# Mutating an antibody against a tRNA-binding domain

The surface covered by this antibody Fv joined two stretches of the target: a strand-and-loop segment bearing arginine, tyrosine, methionine and histidine, and a loop mixing hydrophobic and charged side chains. The target was the tRNA-binding domain of the phenylalanine–tRNA ligase beta subunit from *Buchnera aphidicola* subsp. *Baizongia pistaciae*.

Target sequence: SKNFERVIVGEVVERLYVNTMHNIVFLRVKLSEKKMIFSISSNDIEFSRGTKIAIATQDSKLFNNRLISMLRFKEKISEGMVCSFKDLGILNIKNKIVEICSEVPVGTDIS

Starting antibody: VH: EVQLVQSGAEVKKPGASVKVSCKASGYTSKDYYIYWVRQAPGQGLEWIGEIIAENGETNFNEKFKSRATLTVDTSTSTAYLELSSLRSEDTAVYYCARVTKEVYWGQGTLVTVSS VL: DIQMTQSPSSLSASVGDRVTITCKASQNVYNFVAWFQQKPGKAPKGLIRSASILMSGVPSRFSGSGSGTDFTLTISSLQPEDFATYYCQQDLGVPVTFGQGTKVEIK

The two are predicted to dock like this:
Amino acid sequence: SKNFERVIVGEVVERLYVNTMHNIVFLRVKLSEKKMIFSISSNDIEFSRGTKIAIATQDSKLFNNRLISMLRFKEKISEGMVCSFKDLGILNIKNKIVEICSEVPVGTDIS
Amino acid sequence: EVQLVQSGAEVKKPGASVKVSCKASGYTSKDYYIYWVRQAPGQGLEWIGEIIAENGETNFNEKFKSRATLTVDTSTSTAYLELSSLRSEDTAVYYCARVTKEVYWGQGTLVTVSS
Amino acid sequence: DIQMTQSPSSLSASVGDRVTITCKASQNVYNFVAWFQQKPGKAPKGLIRSASILMSGVPSRFSGSGSGTDFTLTISSLQPEDFATYYCQQDLGVPVTFGQGTKVEIK
Repeated sequence: SKNFERVIVGEVVERLYVNTMHNIVFLRVKLSEKKMIFSISSNDIEFSRGTKIAIATQDSKLFNNRLISMLRFKEKISEGMVCSFKDLGILNIKNKIVEICSEVPVGTDIS
Repeated sequence: EVQLVQSGAEVKKPGASVKVSCKASGYTSKDYYIYWVRQAPGQGLEWIGEIIAENGETNFNEKFKSRATLTVDTSTSTAYLELSSLRSEDTAVYYCARVTKEVYWGQGTLVTVSS
Repeated sequence: DIQMTQSPSSLSASVGDRVTITCKASQNVYNFVAWFQQKPGKAPKGLIRSASILMSGVPSRFSGSGSGTDFTLTISSLQPEDFATYYCQQDLGVPVTFGQGTKVEIK
């Protein structure tokens, strides 16, 4: 059975805000040719432009049926989050963000 | 160890402006932001605003937004607070804090506003 | 604005005592809370970030707990150098706000 649903490939366009005291970064992430969102990461704050990552949104279900809700932080609203291996139920690997191969198209459902 | 050294005490008349500098020395990460906080005599801490060193983005306490300007010169590791249209209630010690996973505070700059 | 209300405003304690200071936020701040120590005539010093994470160089007798609206700073065995004023701070909203402070004095 699946540990997660409707997790999609996004591409980092820009790193917008970093709060290193609380280990938070806001990213502008491309989800399709016509859609960009603001996404939060609380696992890592180092992101390069163009990196492909796993994104969960309000429509996603994560490990143990966790649901995604919007977070307002300093007048910024998160529309999604960057998934770590733990968020996807992959527990036999060091917990860090999931980086996706550059060949995988933006918007691909990796569920 | 990271140290923040602030500019010296200032005495100003109402209506004037003040510019406080805050220079960091020692190694820090490239990802940081600067808080500016003040403390009136016998009072608690009041946040003025913050500036994100990487992109210059700011957030301000609404109370100060029309009068405060925050800048960072990353080449010299120096942050600046400029506060205009000073009033007597602006008399306080002004602190900068360089915020990473560690929080490094400057020694404070006393600004006294009196006629 | 998110208000942070500390309790107590002051306390007297002896060296070796366990000290507990609480902080209530007027709305959910998740874990975006820090604690600072300030001695008279000195700048504040960071103690705790993200409600419970000890900042570097801070003695292990300091600990933080809580999430949501209720937060606690604990000093397990008070030392002479711990007599100071302590502030909580939320960093979720704009403006960033501090509690009014808790002065810890020698009994």

H: and L: mark heavy- and light-chain residues, numbered sequentially along each chain; unprefixed residues belong to the target. Every structure and binding outcome here was computed rather than measured. Each candidate was compared with the parent sequence, the best design up to that point.

## H:tyrosine 33 to aspartate

Introduced into CDR-H1, H:tyrosine 33 to aspartate was a predicted improvement for binding. The tyrosine had hydrogen-bonded to Asn19 and rested against it; aspartate made both kinds of contact with Tyr17 instead, while L:Asp91 lost its hydrogen bond to Asn19. A small acidic side chain may have suited this lysine- and arginine-bearing surface. This candidate became the parent sequence.

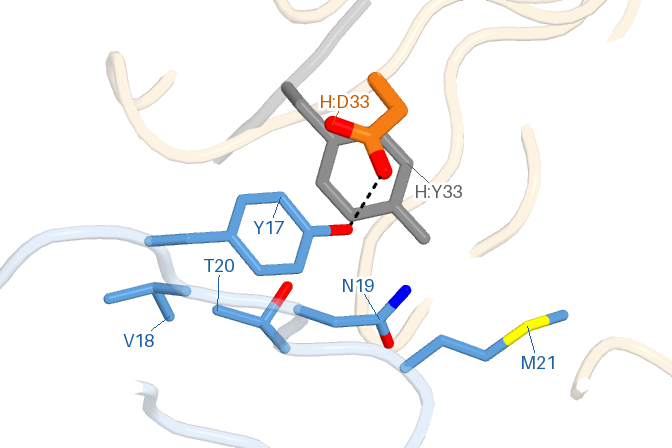
H:tyrosine 33 (gray) to aspartate (orange), with target residues Tyr17 through Met21 (blue). In every panel, a dashed line is a polar contact in that particular model; a bond that most other predictions lack is treated as absent in the text.

## L:asparagine 31 to isoleucine

With L:asparagine 31 to isoleucine, modelled binding was essentially unaffected. Both side chains only grazed His22 from CDR-L1, suggesting that polarity mattered little at this edge. The parent sequence was kept.

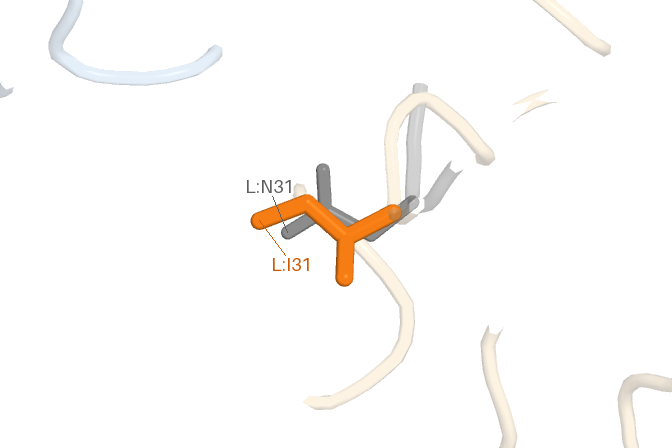
L:asparagine 31 to isoleucine, with no target residue near enough to draw.

## H:tyrosine 35 to valine

The H:tyrosine 35 to valine candidate lost predicted affinity and was dropped. The CDR-H1 tyrosine had hydrogen-bonded to Lys74, whereas valine, shorter and lacking a hydroxyl, found no lasting contact. The H:Asp33 hydrogen bond to Tyr17 and H:Lys101 packing against Thr20 also disappeared, so the ring may have supported neighbouring contacts too.

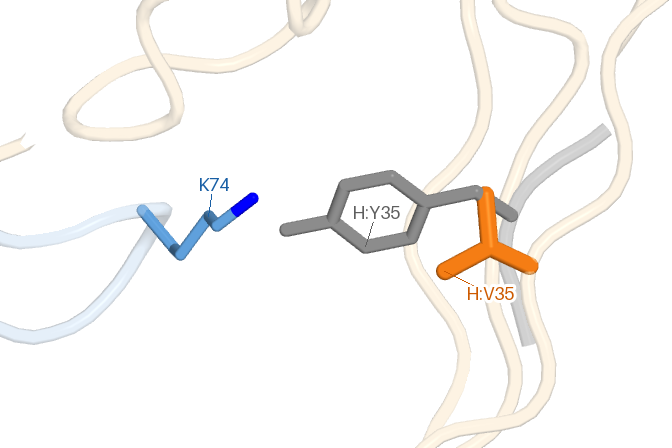
H:tyrosine 35 to valine, beside Lys74.

## L:valine 94 to threonine

When L:valine 94 was mutated to threonine, predicted binding stayed put. This CDR-L3 position traded packing against Lys74 for a hydrogen bond to Glu75. Lys74 also lost its salt bridge with L:Asp91 but gained packing from H:Glu50. The exchanges may have cancelled out, and valine remained.

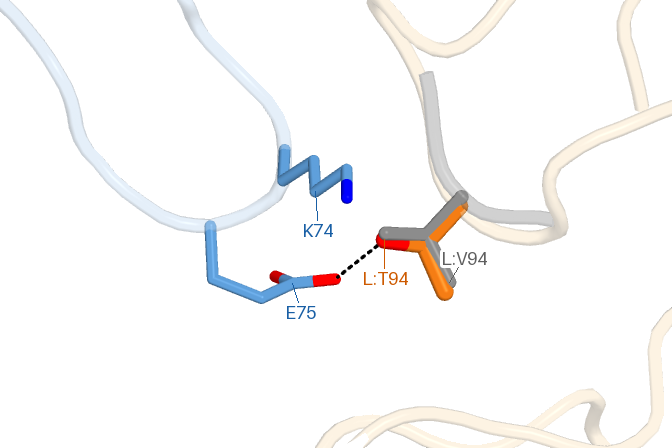
L:valine 94 to threonine, with Lys74 and Glu75.

## L:tyrosine 30 to asparagine

Under L:tyrosine 30 to asparagine, computed binding was about the same. The CDR-L1 ring had leaned on Leu71, which the smaller amide scarcely reached, and the L:Asp91 salt bridge to Lys74 was lost. Neither contact appeared indispensable, but the mutation was not retained.

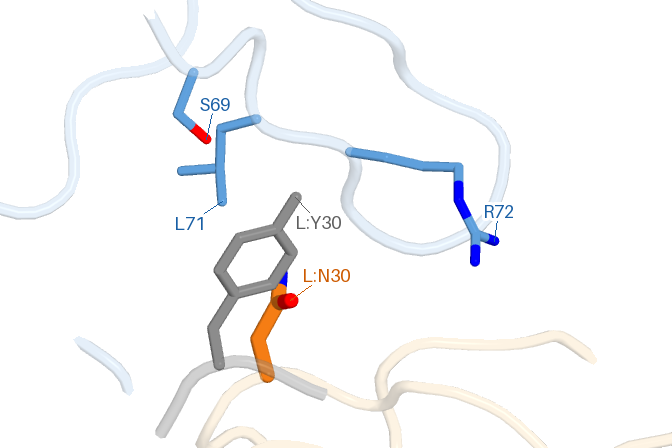
L:tyrosine 30 to asparagine, near Ser69, Leu71 and Arg72.

## H:threonine 100 to glutamine

Benchmarked against the parent sequence, H:threonine 100 to glutamine ranked about equally for predicted binding. Glancing CDR-H3 contacts with Thr20 and Met21 gave way to a hydrogen bond between the glutamine and Met21 backbones, and H:Val103 settled against Met21. The contacts did not explain why these additions brought no advantage. Threonine stayed.

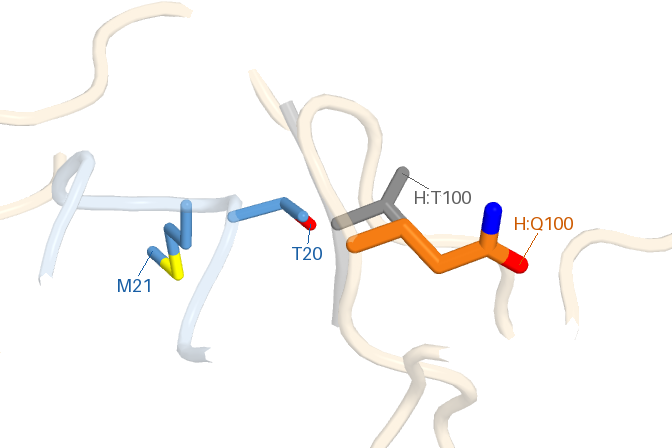
H:threonine 100 to glutamine, with Thr20 and Met21.

## L:tyrosine 30 to phenylalanine

Introduced into CDR-L1, L:tyrosine 30 to phenylalanine was a neutral change for modelled binding. Either ring lay against Leu71, suggesting that the hydroxyl contributed little. The parent sequence stood.

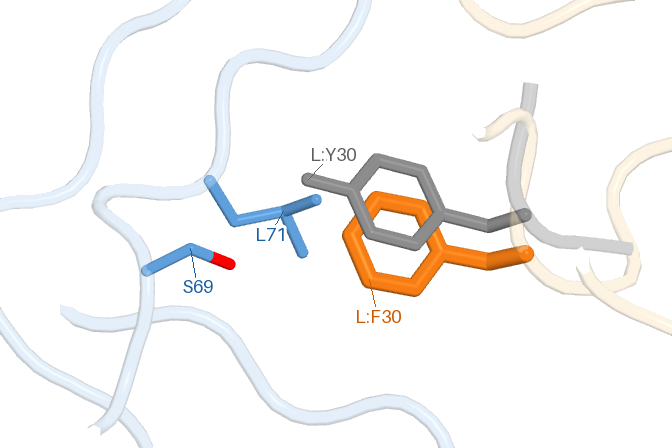
L:tyrosine 30 to phenylalanine, beside Ser69 and Leu71.

## L:aspartate 91 to leucine

With L:aspartate 91 to leucine, predicted binding suffered. From CDR-L3, aspartate had formed a salt bridge with Lys74 and both hydrogen-bonded to and packed against His22. Nonpolar leucine merely brushed these residues, Met21 and Phe73. Since earlier candidates had tolerated losing the salt bridge, the His22 contacts probably mattered. Aspartate was kept.

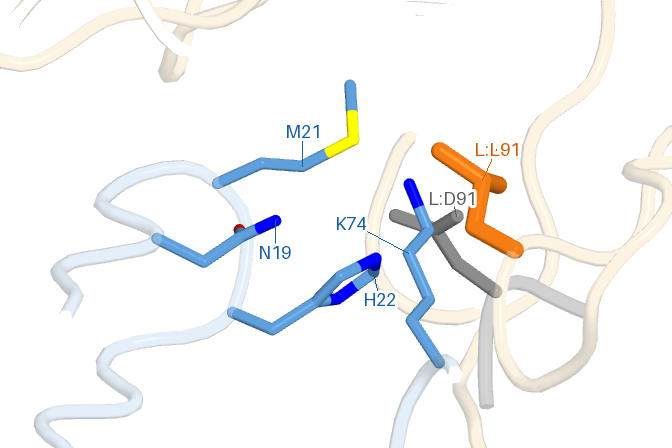
L:aspartate 91 to leucine, among Asn19, Met21, His22 and Lys74.

## H:isoleucine 52 to glutamine

The H:isoleucine 52 to glutamine candidate kept its predicted affinity. Glutamine preserved the CDR-H2 packing against Tyr17 and added a hydrogen bond to the Val18 backbone, which perhaps only repaid the cost of stripping water from the amide. It was not carried forward.

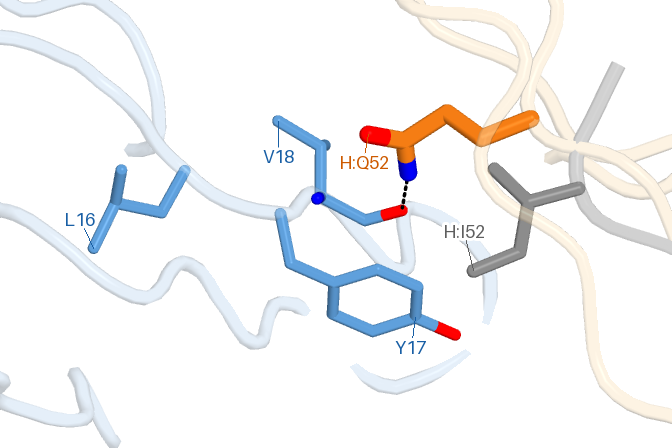
H:isoleucine 52 to glutamine, with Leu16, Tyr17 and Val18.

## L:valine 96 to threonine

When L:valine 96 was changed to threonine, computed binding held steady. A faint CDR-L3 contact with Lys74 became a hydrogen bond, but that lysine already had several polar partners and may have gained little from another. Valine stayed.

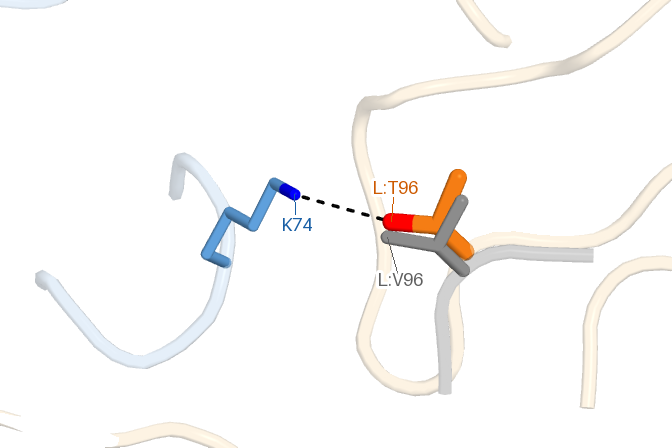
L:valine 96 to threonine, next to Lys74.

## L:phenylalanine 32 to leucine

Under L:phenylalanine 32 to leucine, predicted binding was better. Leucine kept the CDR-L1 packing against His22, Ile24 and Phe73 and also reached Met70. Meanwhile, L:Tyr30 shifted its packing from Leu71 to Met70, and H:Glu50 pressed against Lys74. A branched hydrophobic side chain may have fitted this largely nonpolar patch better than a flat ring. This candidate became the parent sequence.

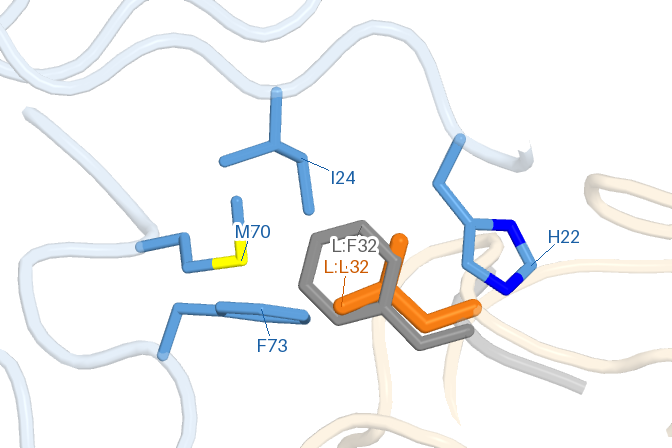
L:phenylalanine 32 to leucine, among His22, Ile24, Met70 and Phe73.

## L:leucine 32 to serine

Against the new parent sequence, L:leucine 32 to serine ranked far lower for modelled binding. Serine retained only His22, giving up Ile24, Met70 and Phe73. L:Tyr30 packing against Met70 and the L:Asp91 salt bridge also vanished. Serine was probably too small and polar to cover the patch, and leucine remained.

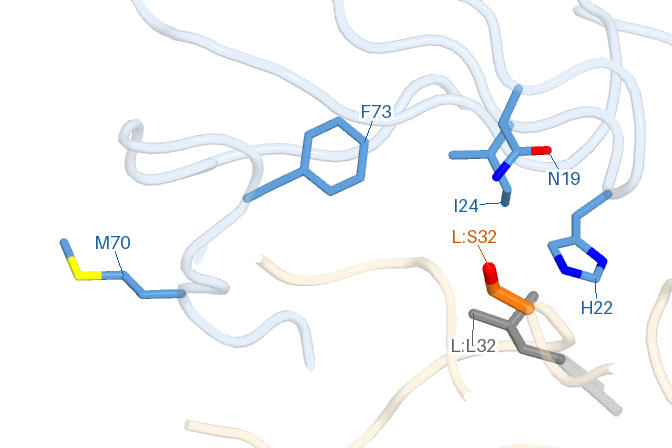
L:leucine 32 to serine, with Asn19, His22, Ile24, Met70 and Phe73.

## H:aspartate 31 to glutamate

Introduced into CDR-H1, H:aspartate 31 to glutamate was neutral for predicted binding and was not adopted. Both acids formed a salt bridge with Arg15. L:Leu32 lost its packing against Met70, suggesting that this contact alone did not explain leucine's advantage.

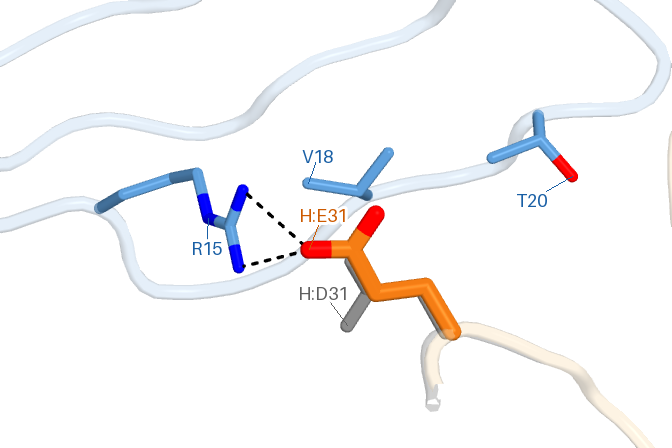
H:aspartate 31 to glutamate, near Arg15, Val18 and Thr20.

## H:aspartate 33 to asparagine

With H:aspartate 33 to asparagine, computed binding suffered. Asparagine kept the Tyr17 hydrogen bond and added one to the Val18 backbone, but no longer packed against Tyr17. H:Glu50 engaged Tyr17 and stopped packing against Lys74, H:Lys101 left Thr20, and L:Tyr30 moved from Met70 to Leu71. Because the two side chains are similar in size, aspartate's charge may have helped organize the interface. Aspartate was retained.

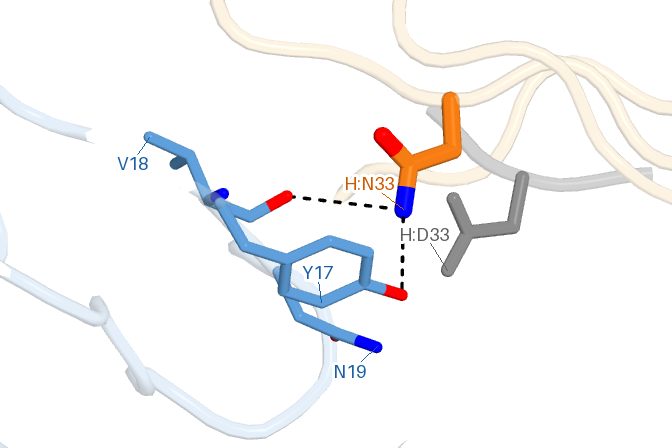
H:aspartate 33 to asparagine, with Tyr17, Val18 and Asn19.

## H:glutamate 50 to arginine

The H:glutamate 50 to arginine candidate lost a great deal of predicted affinity. The CDR-H2 glutamate had lain against Lys74 in a salt bridge; arginine only skimmed Val18. The antibody shifted on the target, separating H:Asp33 from Tyr17 and breaking the H:Tyr35 hydrogen bond to Lys74. A bulky positive group near that lysine was the likely cause, and the candidate was discarded.

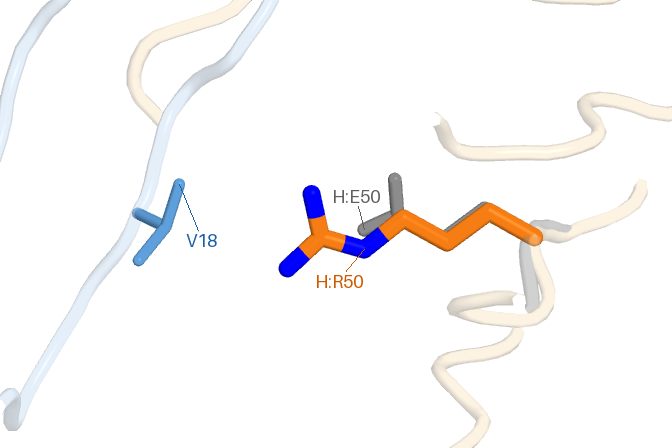
H:glutamate 50 to arginine near Val18, with the previous antibody superimposed on the new pose.

## H:aspartate 31 to tyrosine

When H:aspartate 31 was mutated to tyrosine, modelled binding stayed level. The Arg15 salt bridge became a hydrogen bond, and the ring rested on Val18 and Thr20, possibly making up for the lost charge pairing. The parent sequence was unchanged.

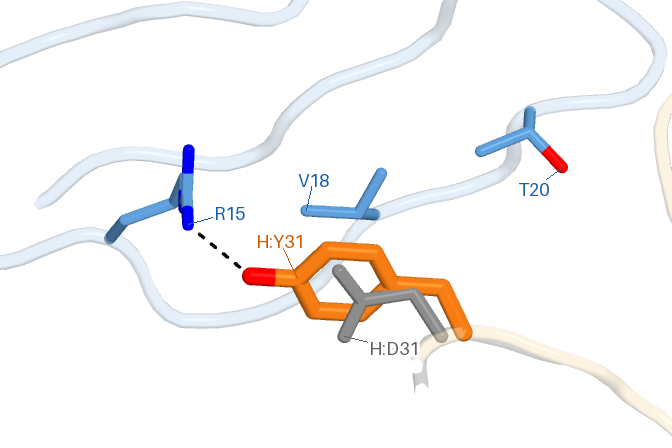
H:aspartate 31 to tyrosine, beside Arg15, Val18 and Thr20.

## H:asparagine 59 to glutamate

Under H:asparagine 59 to glutamate, predicted binding was essentially unaffected. The CDR-H2 asparagine had hardly reached Lys74 or Glu75. Glutamate packed against Glu75, but repulsion between the acids may have offset any benefit; L:Leu32 also lost its Met70 packing. Asparagine stayed.

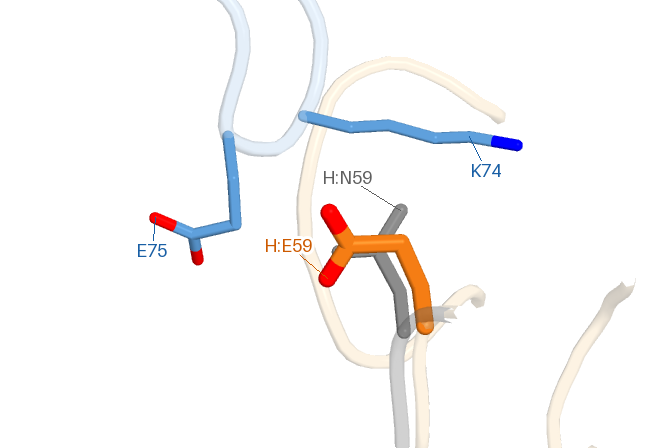
H:asparagine 59 to glutamate, with Lys74 and Glu75.

## The resulting antibody

The best design combined H:tyrosine 33 to aspartate with L:phenylalanine 32 to leucine. It was predicted to bind far better than the starting antibody, although confidence in its modelled interface was only moderate.

Final antibody: VH: EVQLVQSGAEVKKPGASVKVSCKASGYTSKDYDIYWVRQAPGQGLEWIGEIIAENGETNFNEKFKSRATLTVDTSTSTAYLELSSLRSEDTAVYYCARVTKEVYWGQGTLVTVSS VL: DIQMTQSPSSLSASVGDRVTITCKASQNVYNLVAWFQQKPGKAPKGLIRSASILMSGVPSRFSGSGSGTDFTLTISSLQPEDFATYYCQQDLGVPVTFGQGTKVEIK

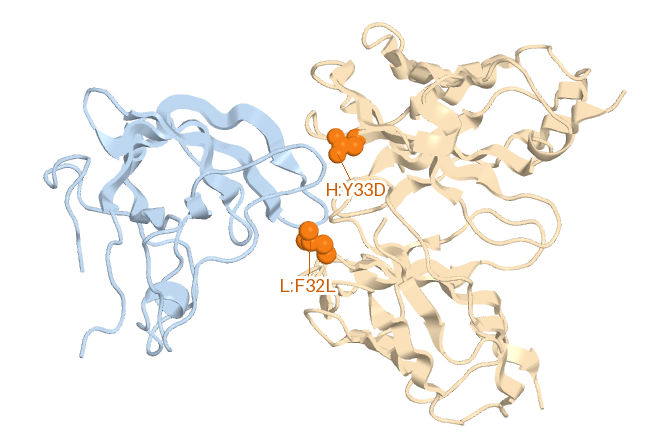
The whole complex, with the target pale blue, the antibody pale orange, and the mutated H:Asp33 and L:Leu32 side chains as orange spheres.

## What the predictions favored

The predictions favored acidic and hydrogen-bonding partners around Lys74: glutamate at H:50, tyrosine at H:35 and aspartate at L:91, which also held His22. Facing Tyr17, H:33 did better as aspartate than as tyrosine or asparagine. The patch of His22, Ile24, Met70 and Phe73 called for a hydrophobic residue at L:32, with leucine preferred to phenylalanine. H:Val99, L:Arg49 and L:Ser50 engaged Met21, but went untested.

The changes to avoid were arginine at H:50 and serine at L:32 above all, followed by removing the polar groups at H:35 and L:91 or the charge at H:33. Positions such as H:31, H:52 and L:30 tolerated quite different side chains, and an extra hydrogen bond was no guarantee of better predicted binding.